# Tuning an antibody interface against RasGEF1B

The starting design is an antibody Fv whose heavy and light chain loops sit against helices and adjoining loops in the N-terminal Ras-GEF domain of human Ras-GEF domain-containing family member 1B.

Target sequence: HDNNLLSGSLEALIQHLVPNVDYYPDRTYIFTFLLSSRLFMHPYELMAKVCHLCVEHQRLSDPDSDKNQMRKIAPKILQLLTEWTETFPYDFRDERMMRNLKDLAHRIASGEEQTYRKNVQQMMQCLIRKL

Starting design: VH: EVQLVQSGAEVKKPGASVKVSCKASGYTFTDYPIHWVRQAPGQGLEWIGGIAPRVGATIYRRKFQGRVTMTADTSTSTVYMELSSLRSEDTAVYYCARWEPGRFDYWGQGTLVTVSS VL: DVQVTQSPSSLSASVGDRVTITCRSSQSLLDSDGINRLSWYLHKPGKAPQLLIYEASTRASGVPDRFSGSGSGTDFTLTISSLQPEDFATYYCMQVVTVSITFGQGTKVEIK

In silico complex, binder last:
């Protein structure tokens, strides 16, 4: 697809990738930016920035929660991770990439919602089968 | 040792196209993007765009959008840059360079493209 | 696009001189992770450019200790502590904070 959808600073584009309470990025944007970002940074570096921003967004939206949990934004982060692992599974052959994924998945799964734990397990199983 | 070896010099007329190749060796070709940078006579370095060979992702500087196409052949570890609708100001030495985030760590030897009537 | 402007455009110096070149950016190059996304290159006529410094101050492999980079945000400096005969070249800074990479105009270092 055409890269004309991307302009501006890399930090602003990364911010637009990461969901918050009131926002989830368009699927075309997710695909375009995940694809194009590798021209400027390794996938594991992007994932690390995403993880950092997810923690920050959760903290700002629910400051009383355990900061190791993703309670408020968990459904959206899980959706983003599912799209990433389905679209670019081979990014996760890198150990640093997989470690970052597992850390974020742990934060999602450590909440009180049983549905998130099952969905995280399913995402991980699908990814491992593709690797 | 990492090497980027480019195709030879080209002489073209205005309105034509040129396709420059850059053959990579000494590393895993699909792990690194390759970008293109040019230098016109008496001018500085100008970034054109880049390609990530594993998936074929490209990005082009806005001024070249619509005139440049970058492709990769993973079976030969070669990237290509094609520039169309050539003008005299496209006369330059064209370099391919390997991207490591934040930097161009290895460069091709350069390919002189001369556009003259 | 982020503009990076070098100063001076050219300079004349003798072997052994201390040389400083500045690069000023229209926007901060300091990333949220605390890394300045600026690199420096050496370019001689008829040869490929050569990476000298990345992340503002990190020397690339094989680059002599006389080359150092400093600065943060919008103002950066490349220093050559004792100029050698092989250092007469044109030097470029490069920013990578946007999806459109830009180089400075270059600084030509000539023998006096």
């Amino acid at each position: 697809h055409d890269n004309n959808l991307l302009s501006g600073s890399l930090e602003a584009l990364i911010q637009h990738l990461v969901p918050n309470v009131d926002y989830y990025p368009d699927r075309t944007y997710i695909f375009t930016f995940l694809l194009s970002s590798r021209l400027f940074m390794h996938p594991y570096e992007l994932m690390a920035k995403v993880c950092h921003l997810c923690v920050e967004h959760q903290r700002l939206s629910d400051p009383d929660s355990d900061k190791n949990q993703m309670r408020k934004i968990a459904p959206k982060i899980l959706q983003l991770l599912t799209e990433w692992t389905e679209t670019f599974p081979y990014d996760f052959r890198d150990e640093r990439m997989m470690r970052n994924l597992k850390d974020l998945a742990h934060r999602i799964a450590s909440g009180e919602e049983q549905t998130y734990r099952k969905n995280v397990q399913q995402m991980m199983q699908c990814l491992i089968r593709k690797l | 040792e990492v090497q980027l070896v480019q195709s030879g010099a080209e002489v073209k007329k205005p309105g034509a196209s040129v396709k420059v190749s850059c053959k990579a060796s000494g590393y895993t070709f699909t792990d690194y993007p390759i970008h293109w940078v040019r230098q016109a006579p008496g001018q500085g370095l100008e970034w054109i765009g880049g390609i990530a060979p594993r998936v074929g992702a490209t990005i082009y500087r806005r001024k070249f959008q619509g005139r440049v196409t970058m492709t990769a052949d993973t079976s030969t570890s070669t990237v290509y840059m094609e520039l169309s609708s050539l003008r005299s100001e496209d006369t330059a030495v064209y370099y391919c360079a390997r991207w490591e985030p934040g930097r161009f760590d290895y460069w091709g030897q350069g390919t002189l493209v001369t556009v003259s009537s | 696009d982020v503009q990076v402007t070098q100063s001076p455009s050219s300079l004349s110096a003798s072997v052994g001189d201390r040389v400083t070149i500045t690069c000023r950016s229209s926007q901060s190059l300091l990333d949220s992770d605390g890394i300045n996304r600026l690199s420096w290159y050496l370019h001689k006529p008829g040869k490929a450019p050569q990476l000298l410094i990345y992340e503002a101050s990190t020397r690339a492999s094989g680059v002599p200790d006389r080359f150092s980079g400093s600065g943060s945000g919008t103002d950066f400096t490349l220093t050559i502590s004792s100029l050698q005969p092989e250092d007469f070249a044109t030097y470029y800074c490069m920013q990578v904070v946007t999806v459109s990479i830009t180089f400075g105009q270059g600084t030509k270092v000539e023998i006096k």

Every structure and every effect on binding described here is predicted by computer, not measured. Binder residues carry H: for the heavy chain or L: for the light chain, and unprefixed residues belong to the target. Numbering is sequential along each chain.

The heavy chain gathers around Leu39 and Phe40 and reaches His42 and Glu45. In the light chain, CDR-L3 lies along Ser7 to Leu10 and also touches Phe40, while CDR-L1 faces Glu11 and Lys49. Each trial mutates the running best, initially this design, and is compared with it.

## Trial 1

Problem: H:His35 hydrogen-bonds to the Leu39 backbone, and H:Glu100 to His42. L:Val99 touches Ser7, Leu10 and Phe40 and shares a backbone hydrogen bond with Gly8. What does H:H35Y + H:E100S + L:V99Q do?

Solution: The modelled interface deteriorates sharply, and the mutations are dropped. The binder cannot be placed reliably, so its new contacts are unknown. Polar glutamine may suit the hydrophobic surroundings of Leu10 and Phe40 poorly, but any of the three changes could be responsible.

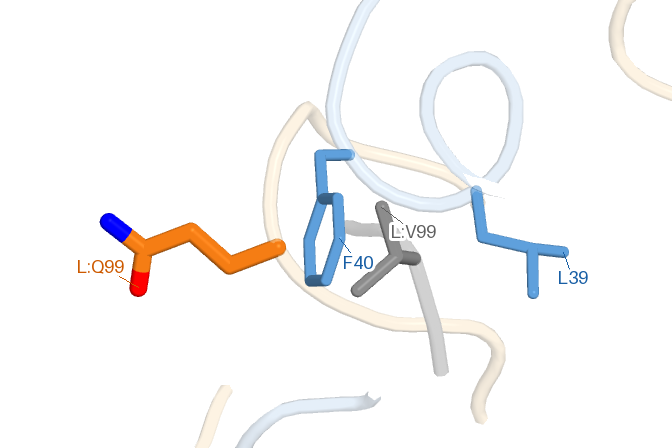
L:V99Q near Leu39 and Phe40, with the old binder laid onto the new pose, the old side chain gray, the new one orange and target residues blue. These views use one predicted model apiece and draw its polar contacts as dashes; only those that persist from model to model count as bonds in the text.

## Trial 2

Problem: L:Asp31 and L:Asp33 form salt bridges with Lys49. L:Asp31 also lies against the like-charged Glu11, to which L:Ser32 hydrogen-bonds. How does L:D31G + L:S32N + L:D33Q fare?

Solution: Predicted binding is greatly reduced, and the starting design stays. No dependable binding geometry emerges. Removing both acidic partners of Lys49 plausibly costs more than easing the repulsion with Glu11 returns, and glycine may also loosen the loop.

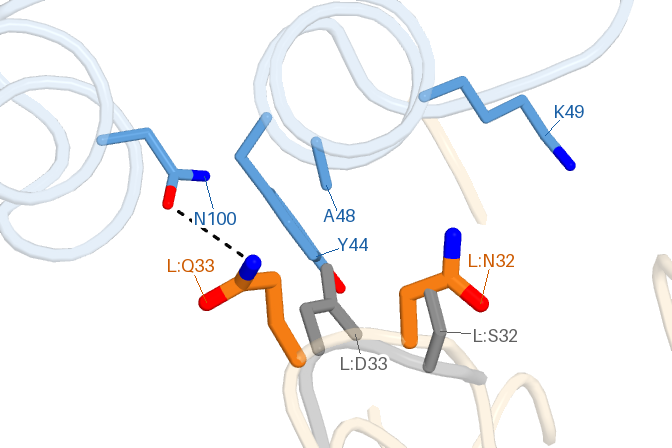
L:D33Q and L:S32N with Tyr44, Ala48, Lys49 and Asn100, the old binder overlaid on the new pose.

## Trial 3

Problem: H:Ala52 in CDR-H2 rests against Arg38 and Leu39, and H:Pro101 in CDR-H3 against Phe40, Met41, His42 and Glu45. L:Val99 meets Ser7, Leu10 and Phe40. What follows from H:A52N + H:P101S + L:V99L?

Solution: Predicted binding is essentially unchanged, so the set is not kept. H:Asn52 adds a hydrogen bond to the Arg38 backbone, H:Ser101 makes one to Glu45, and L:Leu99 extends to Leu5, Leu13 and Phe33. Losses may offset these gains: the proline's packing, the backbone bond to Gly8, and a bond from H:Trp99 to the Leu39 backbone.

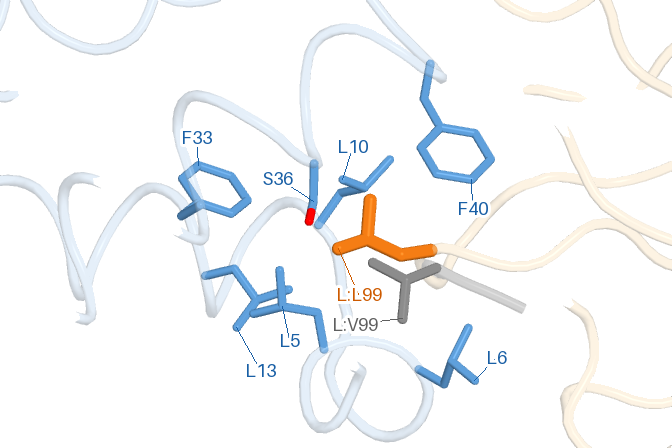
L:V99L among Leu5, Leu6, Leu10, Leu13, Phe33, Ser36 and Phe40.

## Trial 4

Problem: H:Ile59 in CDR-H2 lies against Leu39 and Phe40. What is the effect of H:I59Y?

Solution: The modelled interface improves, and this becomes the running best. Tyrosine gives up Leu39 but keeps Phe40, touches Leu6 and hydrogen-bonds to the Leu6 backbone. Its length and polar tip probably let it link the target's helix to the N-terminal loop.

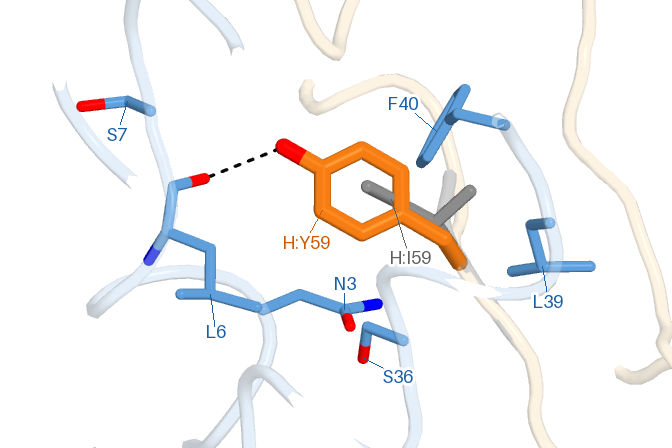
H:I59Y with Asn3, Leu6, Leu39 and Phe40.

## Trial 5

Problem: H:Tyr59 now engages Leu6 and Phe40. In CDR-H3, H:Trp99 touches Phe40 and hydrogen-bonds to the backbones of Leu39 and Phe40, while H:Pro101 meets Met41 and His42. What happens with H:Y59I + H:W99N + H:P101S?

Solution: Predicted binding is improved, and all three mutations carry forward, including the return to isoleucine. H:Ile59 contacts Asn3, Leu39 and Phe40, H:Asn99 only grazes the target, and H:Ser101 hydrogen-bonds to Glu45. The backbone of H:Gly102 now bonds to that of Phe40, and the H:Thr58 backbone to Asn3. Shedding a bulky ring and a rigid proline may let CDR-H3 settle more comfortably, though their separate shares are unknown.

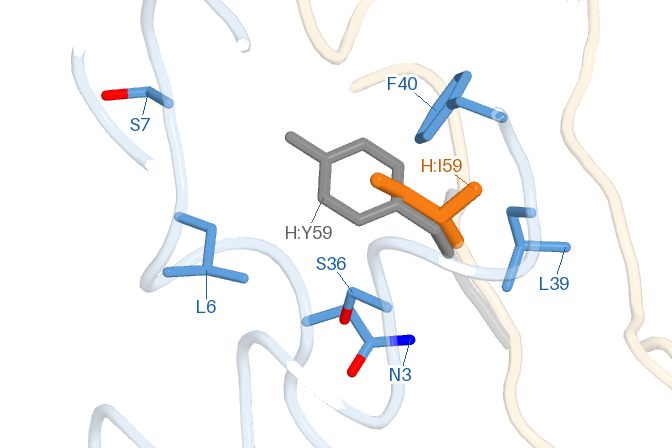
H:Y59I with Asn3, Leu6, Leu39 and Phe40.

## Trial 6

Problem: L:Thr98 in CDR-L3 sits against Gly8 and Ser9. How does L:T98H affect the interface?

Solution: The mutation is computed to be neutral and is left behind. Histidine retains only Gly8, and the bond from H:Thr58 to Asn3 disappears. This loop surface seems to accommodate a ring without rewarding it.

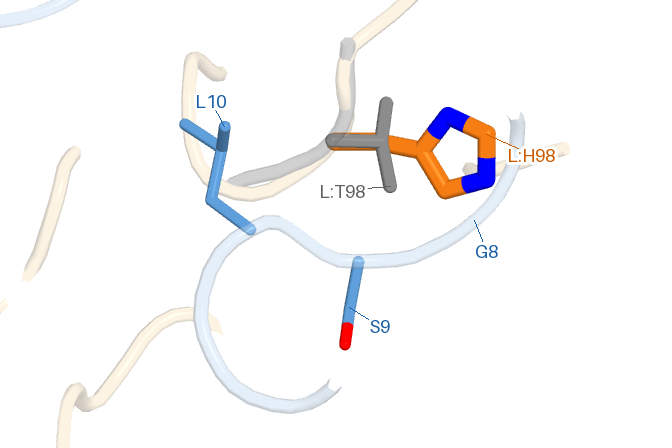
L:T98H beside Gly8, Ser9 and Leu10.

## Trial 7

Problem: H:Arg54 in CDR-H2 leans on Tyr90, H:Glu100 hydrogen-bonds to His42, and L:Arg37 in CDR-L1 just brushes Leu10 and Phe40. What comes of H:R54F + H:E100N + L:R37F?

Solution: The combination is computed to be strongly unfavorable, and the running best stands. H:Phe54 still meets Tyr90 and H:Asn100 still bonds to His42, while L:Phe37 has no lasting target contact. Elsewhere, H:Tyr60 gains Asp2 and Asn4 as some contacts with Arg38, Asn3 and Glu11 vanish. These modest shifts do not explain so large a decline.

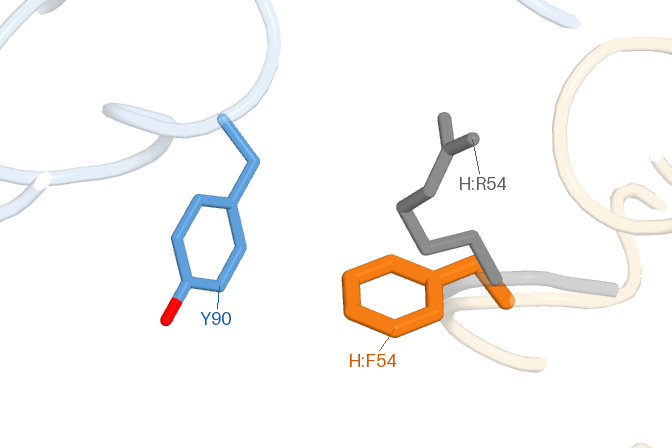
H:R54F next to Tyr90.

## Trial 8

Problem: H:Ile59 touches Asn3, Leu39 and Phe40, H:Ser101 bonds to Glu45, and L:Val96 in CDR-L3 scarcely reaches Leu10. What does H:I59L + H:S101W + L:V96F bring?

Solution: Predicted binding is severely reduced, and nothing is retained. The binder's placement is too uncertain to assign contacts. Two added aromatic side chains may crowd the middle of the interface, but the mutations cannot be judged separately.

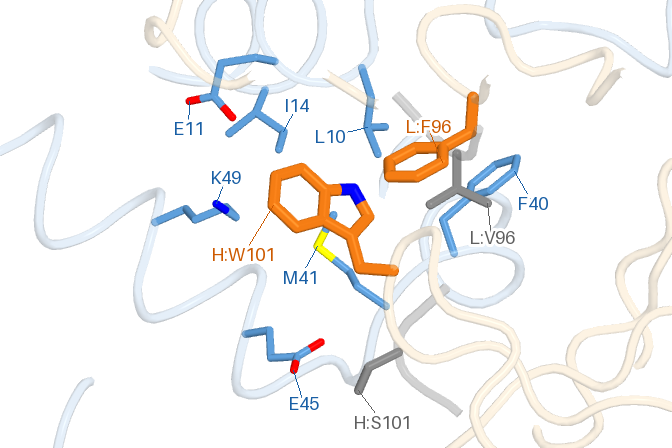
H:S101W and L:V96F with Leu10, Glu11, Phe40, Met41, Glu45 and Lys49.

## Trial 9

Problem: L:Arg37 makes only glancing contact with Leu10 and Phe40. What does L:R37I do on its own?

Solution: The modelled interface deteriorates slightly, so arginine stays. Isoleucine finds no steady partner, L:Asp31 loses contact with Glu11, and L:Thr98 with Gly8. Arginine may help position the light chain loops, which would also fit trial 7.

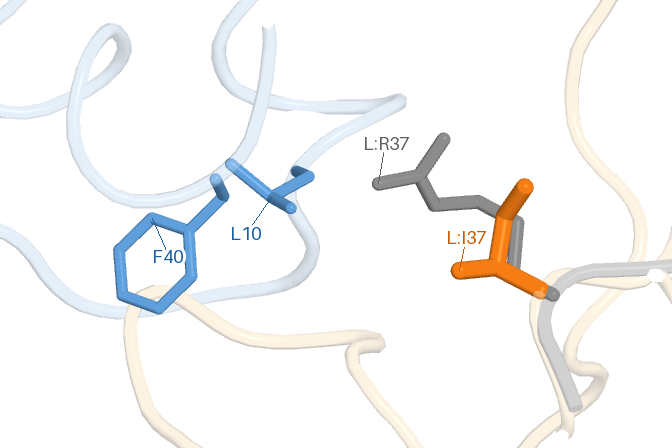
L:R37I with Leu10 and Phe40.

## Trial 10

Problem: The small H:Ala52 touches Arg38 and Leu39. How does the design respond to H:A52Q?

Solution: Predicted binding is about the same, and alanine is kept. Glutamine meets the same residues without adding a hydrogen bond. The position apparently has room for a longer, polar side chain but gains little from it.

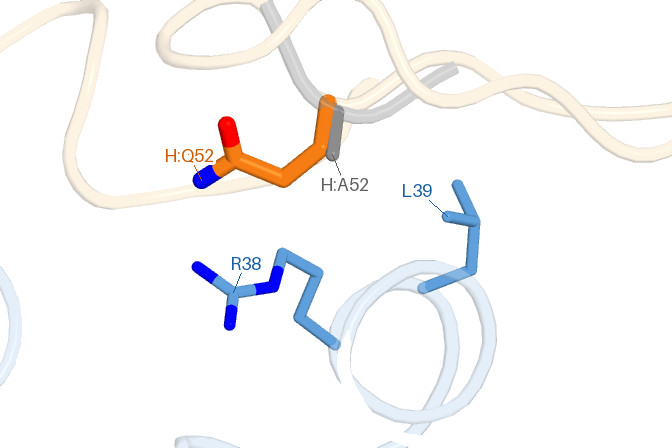
H:A52Q beside Arg38 and Leu39.

## Trial 11

Problem: H:Ala52 contacts Arg38 and Leu39, and H:Arg54 contacts Tyr90. L:Val99 touches Ser7, Leu10 and Phe40 and bonds to the Gly8 backbone. What results from H:A52D + H:R54G + L:V99L?

Solution: The modelled interface improves slightly, making this the running best. H:Asp52 lies against Arg38 and Leu39 without a salt bridge, and H:Gly54 has no stable contact. L:Leu99 gives up Ser7 and Gly8 but nestles among Leu6, Leu10, Leu13, Phe33, Ser36 and Phe40. H:His35, H:Trp47 and L:Val96 also close around Phe40. Fuller hydrophobic packing is a plausible cause, but the same leucine appeared in neutral trial 3 and cannot take sole credit.

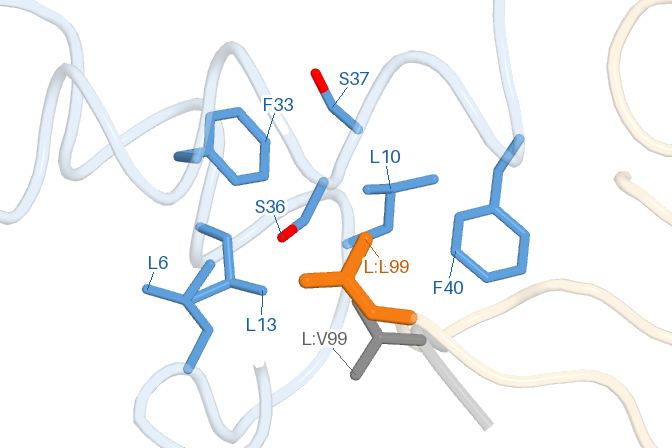
L:V99L among Leu6, Leu10, Leu13, Phe33, Ser36 and Phe40.

## Trial 12

Problem: H:His35 in CDR-H1 hydrogen-bonds to the Leu39 backbone and touches Phe40. What is the outcome of H:H35F?

Solution: The modelled interface holds level, and the mutation is not adopted. Phenylalanine rests on Leu39 and Phe40 but cannot make the hydrogen bond. New bonds may compensate: H:Asn99 to the Leu39 backbone, L:Arg37 to the Phe40 backbone, and H:Ser101 to His42.

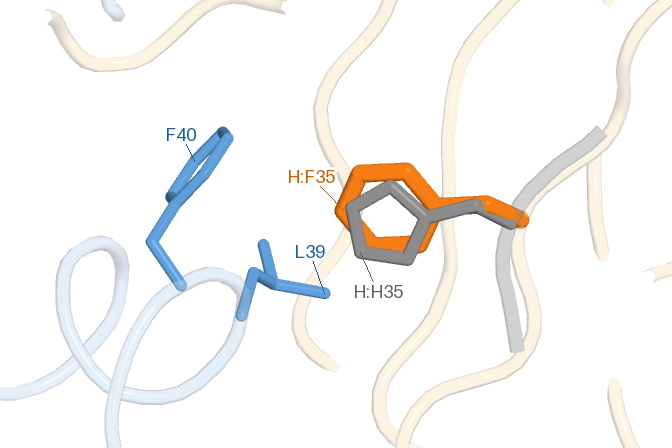
H:H35F with Leu39 and Phe40.

## Trial 13

Problem: H:Ile51 in CDR-H2 has only marginal contact with Leu39. What does H:I51L do?

Solution: The swap is computed to be neutral, leaving the running best as it is. Leucine is just as marginal, probably because this side chain contributes little to the binding surface. Elsewhere, contacts appear at Asn3, Asn4 and Phe88 while packing against His42 recedes.

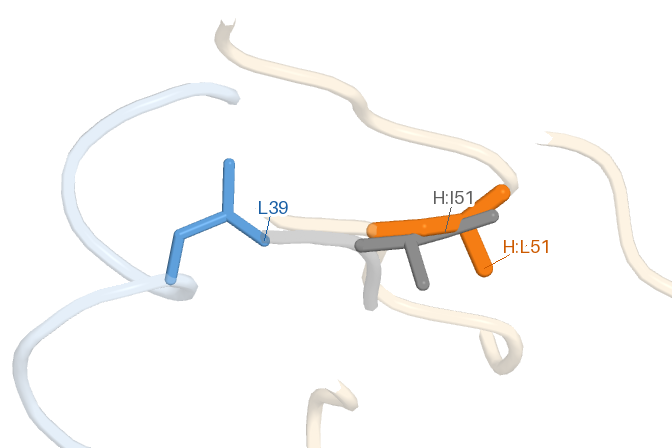
H:I51L near Leu39.

## Trial 14

Problem: H:Asn99 grazes Leu39 and Phe40, H:Ser101 bonds to Glu45, and L:Thr98 now only skims Gly8 to Leu10. How does H:N99W + H:S101W + L:T98F turn out?

Solution: Predicted binding is reduced, and the set is discarded. All three rings find partners. H:Trp99 regains its bonds to the Leu39 and Phe40 backbones, H:Trp101 meets Leu10, Phe40, Met41 and Glu45, and L:Phe98 covers Leu6 to Gly8 and Leu13. However, the hydrogen bonds from H:Ser101 to Glu45 and from H:Glu100 to His42 are gone. The added bulk may disturb a polar fit worth more than the new packing.

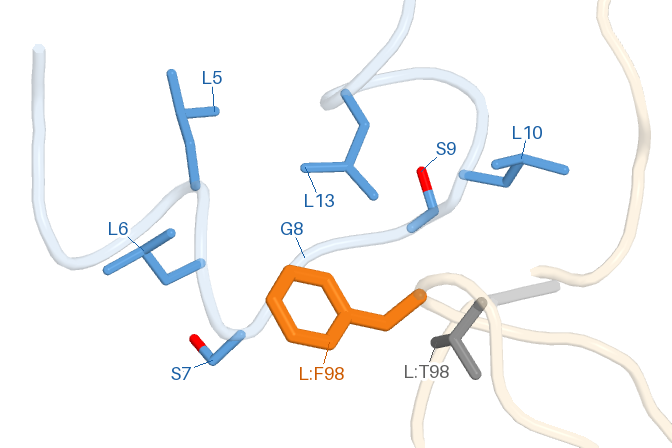
L:T98F with Leu6, Ser7, Gly8, Ser9, Leu10 and Leu13.

## What this target wants

The best design comes from trial 11, and its predicted binding is greatly improved over the start, with a confidently modelled interface. It carries H:A52D + H:R54G + H:W99N + H:P101S + L:V99L.

Final design: VH: EVQLVQSGAEVKKPGASVKVSCKASGYTFTDYPIHWVRQAPGQGLEWIGGIDPGVGATIYRRKFQGRVTMTADTSTSTVYMELSSLRSEDTAVYYCARNESGRFDYWGQGTLVTVSS VL: DVQVTQSPSSLSASVGDRVTITCRSSQSLLDSDGINRLSWYLHKPGKAPQLLIYEASTRASGVPDRFSGSGSGTDFTLTISSLQPEDFATYYCMQVVTLSITFGQGTKVEIK

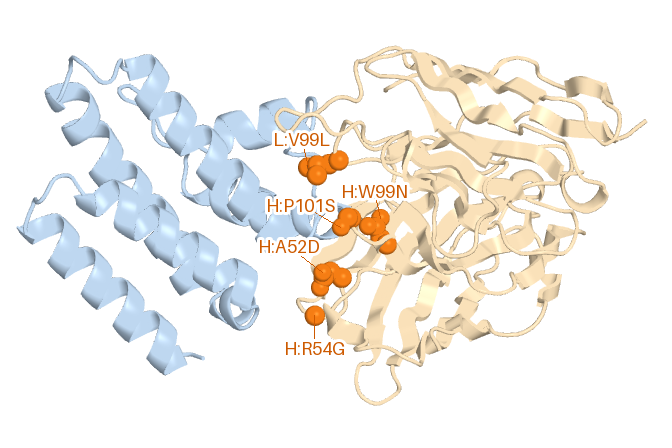
The whole final complex, with the target pale blue, the binder pale orange and side chains that differ from the start as orange spheres.

The predictions favor a snug, largely hydrophobic enclosure of Leu39 and Phe40, built from H:Pro33, H:His35, H:Trp47, H:Ile59, L:Val96 and L:Ile101. An aliphatic residue at L:99 extends it, with leucine reaching Leu13 and Phe33. Phenylalanine is tolerated at H:35, tyrosine at H:59 helps in the starting background, and H:52 accepts varied side chains.

Around this core, the favored design has compact polar residues at H:99 and H:101, with H:Ser101 bonding to Glu45 and H:Glu100 to His42. Acidic L:Asp31 and L:Asp33 pair with Lys49, and L:Ser32 bonds to Glu11. Backbone hydrogen bonds tie H:Gly102 to Phe40 and L:Val97 to Leu10.

The predictions mildly favor keeping L:Arg37. On evidence from combined mutations only, they argue against stripping the acids from CDR-L1, making L:99 polar, or loading CDR-H3 and CDR-L3 with large aromatic residues, even when those add contacts.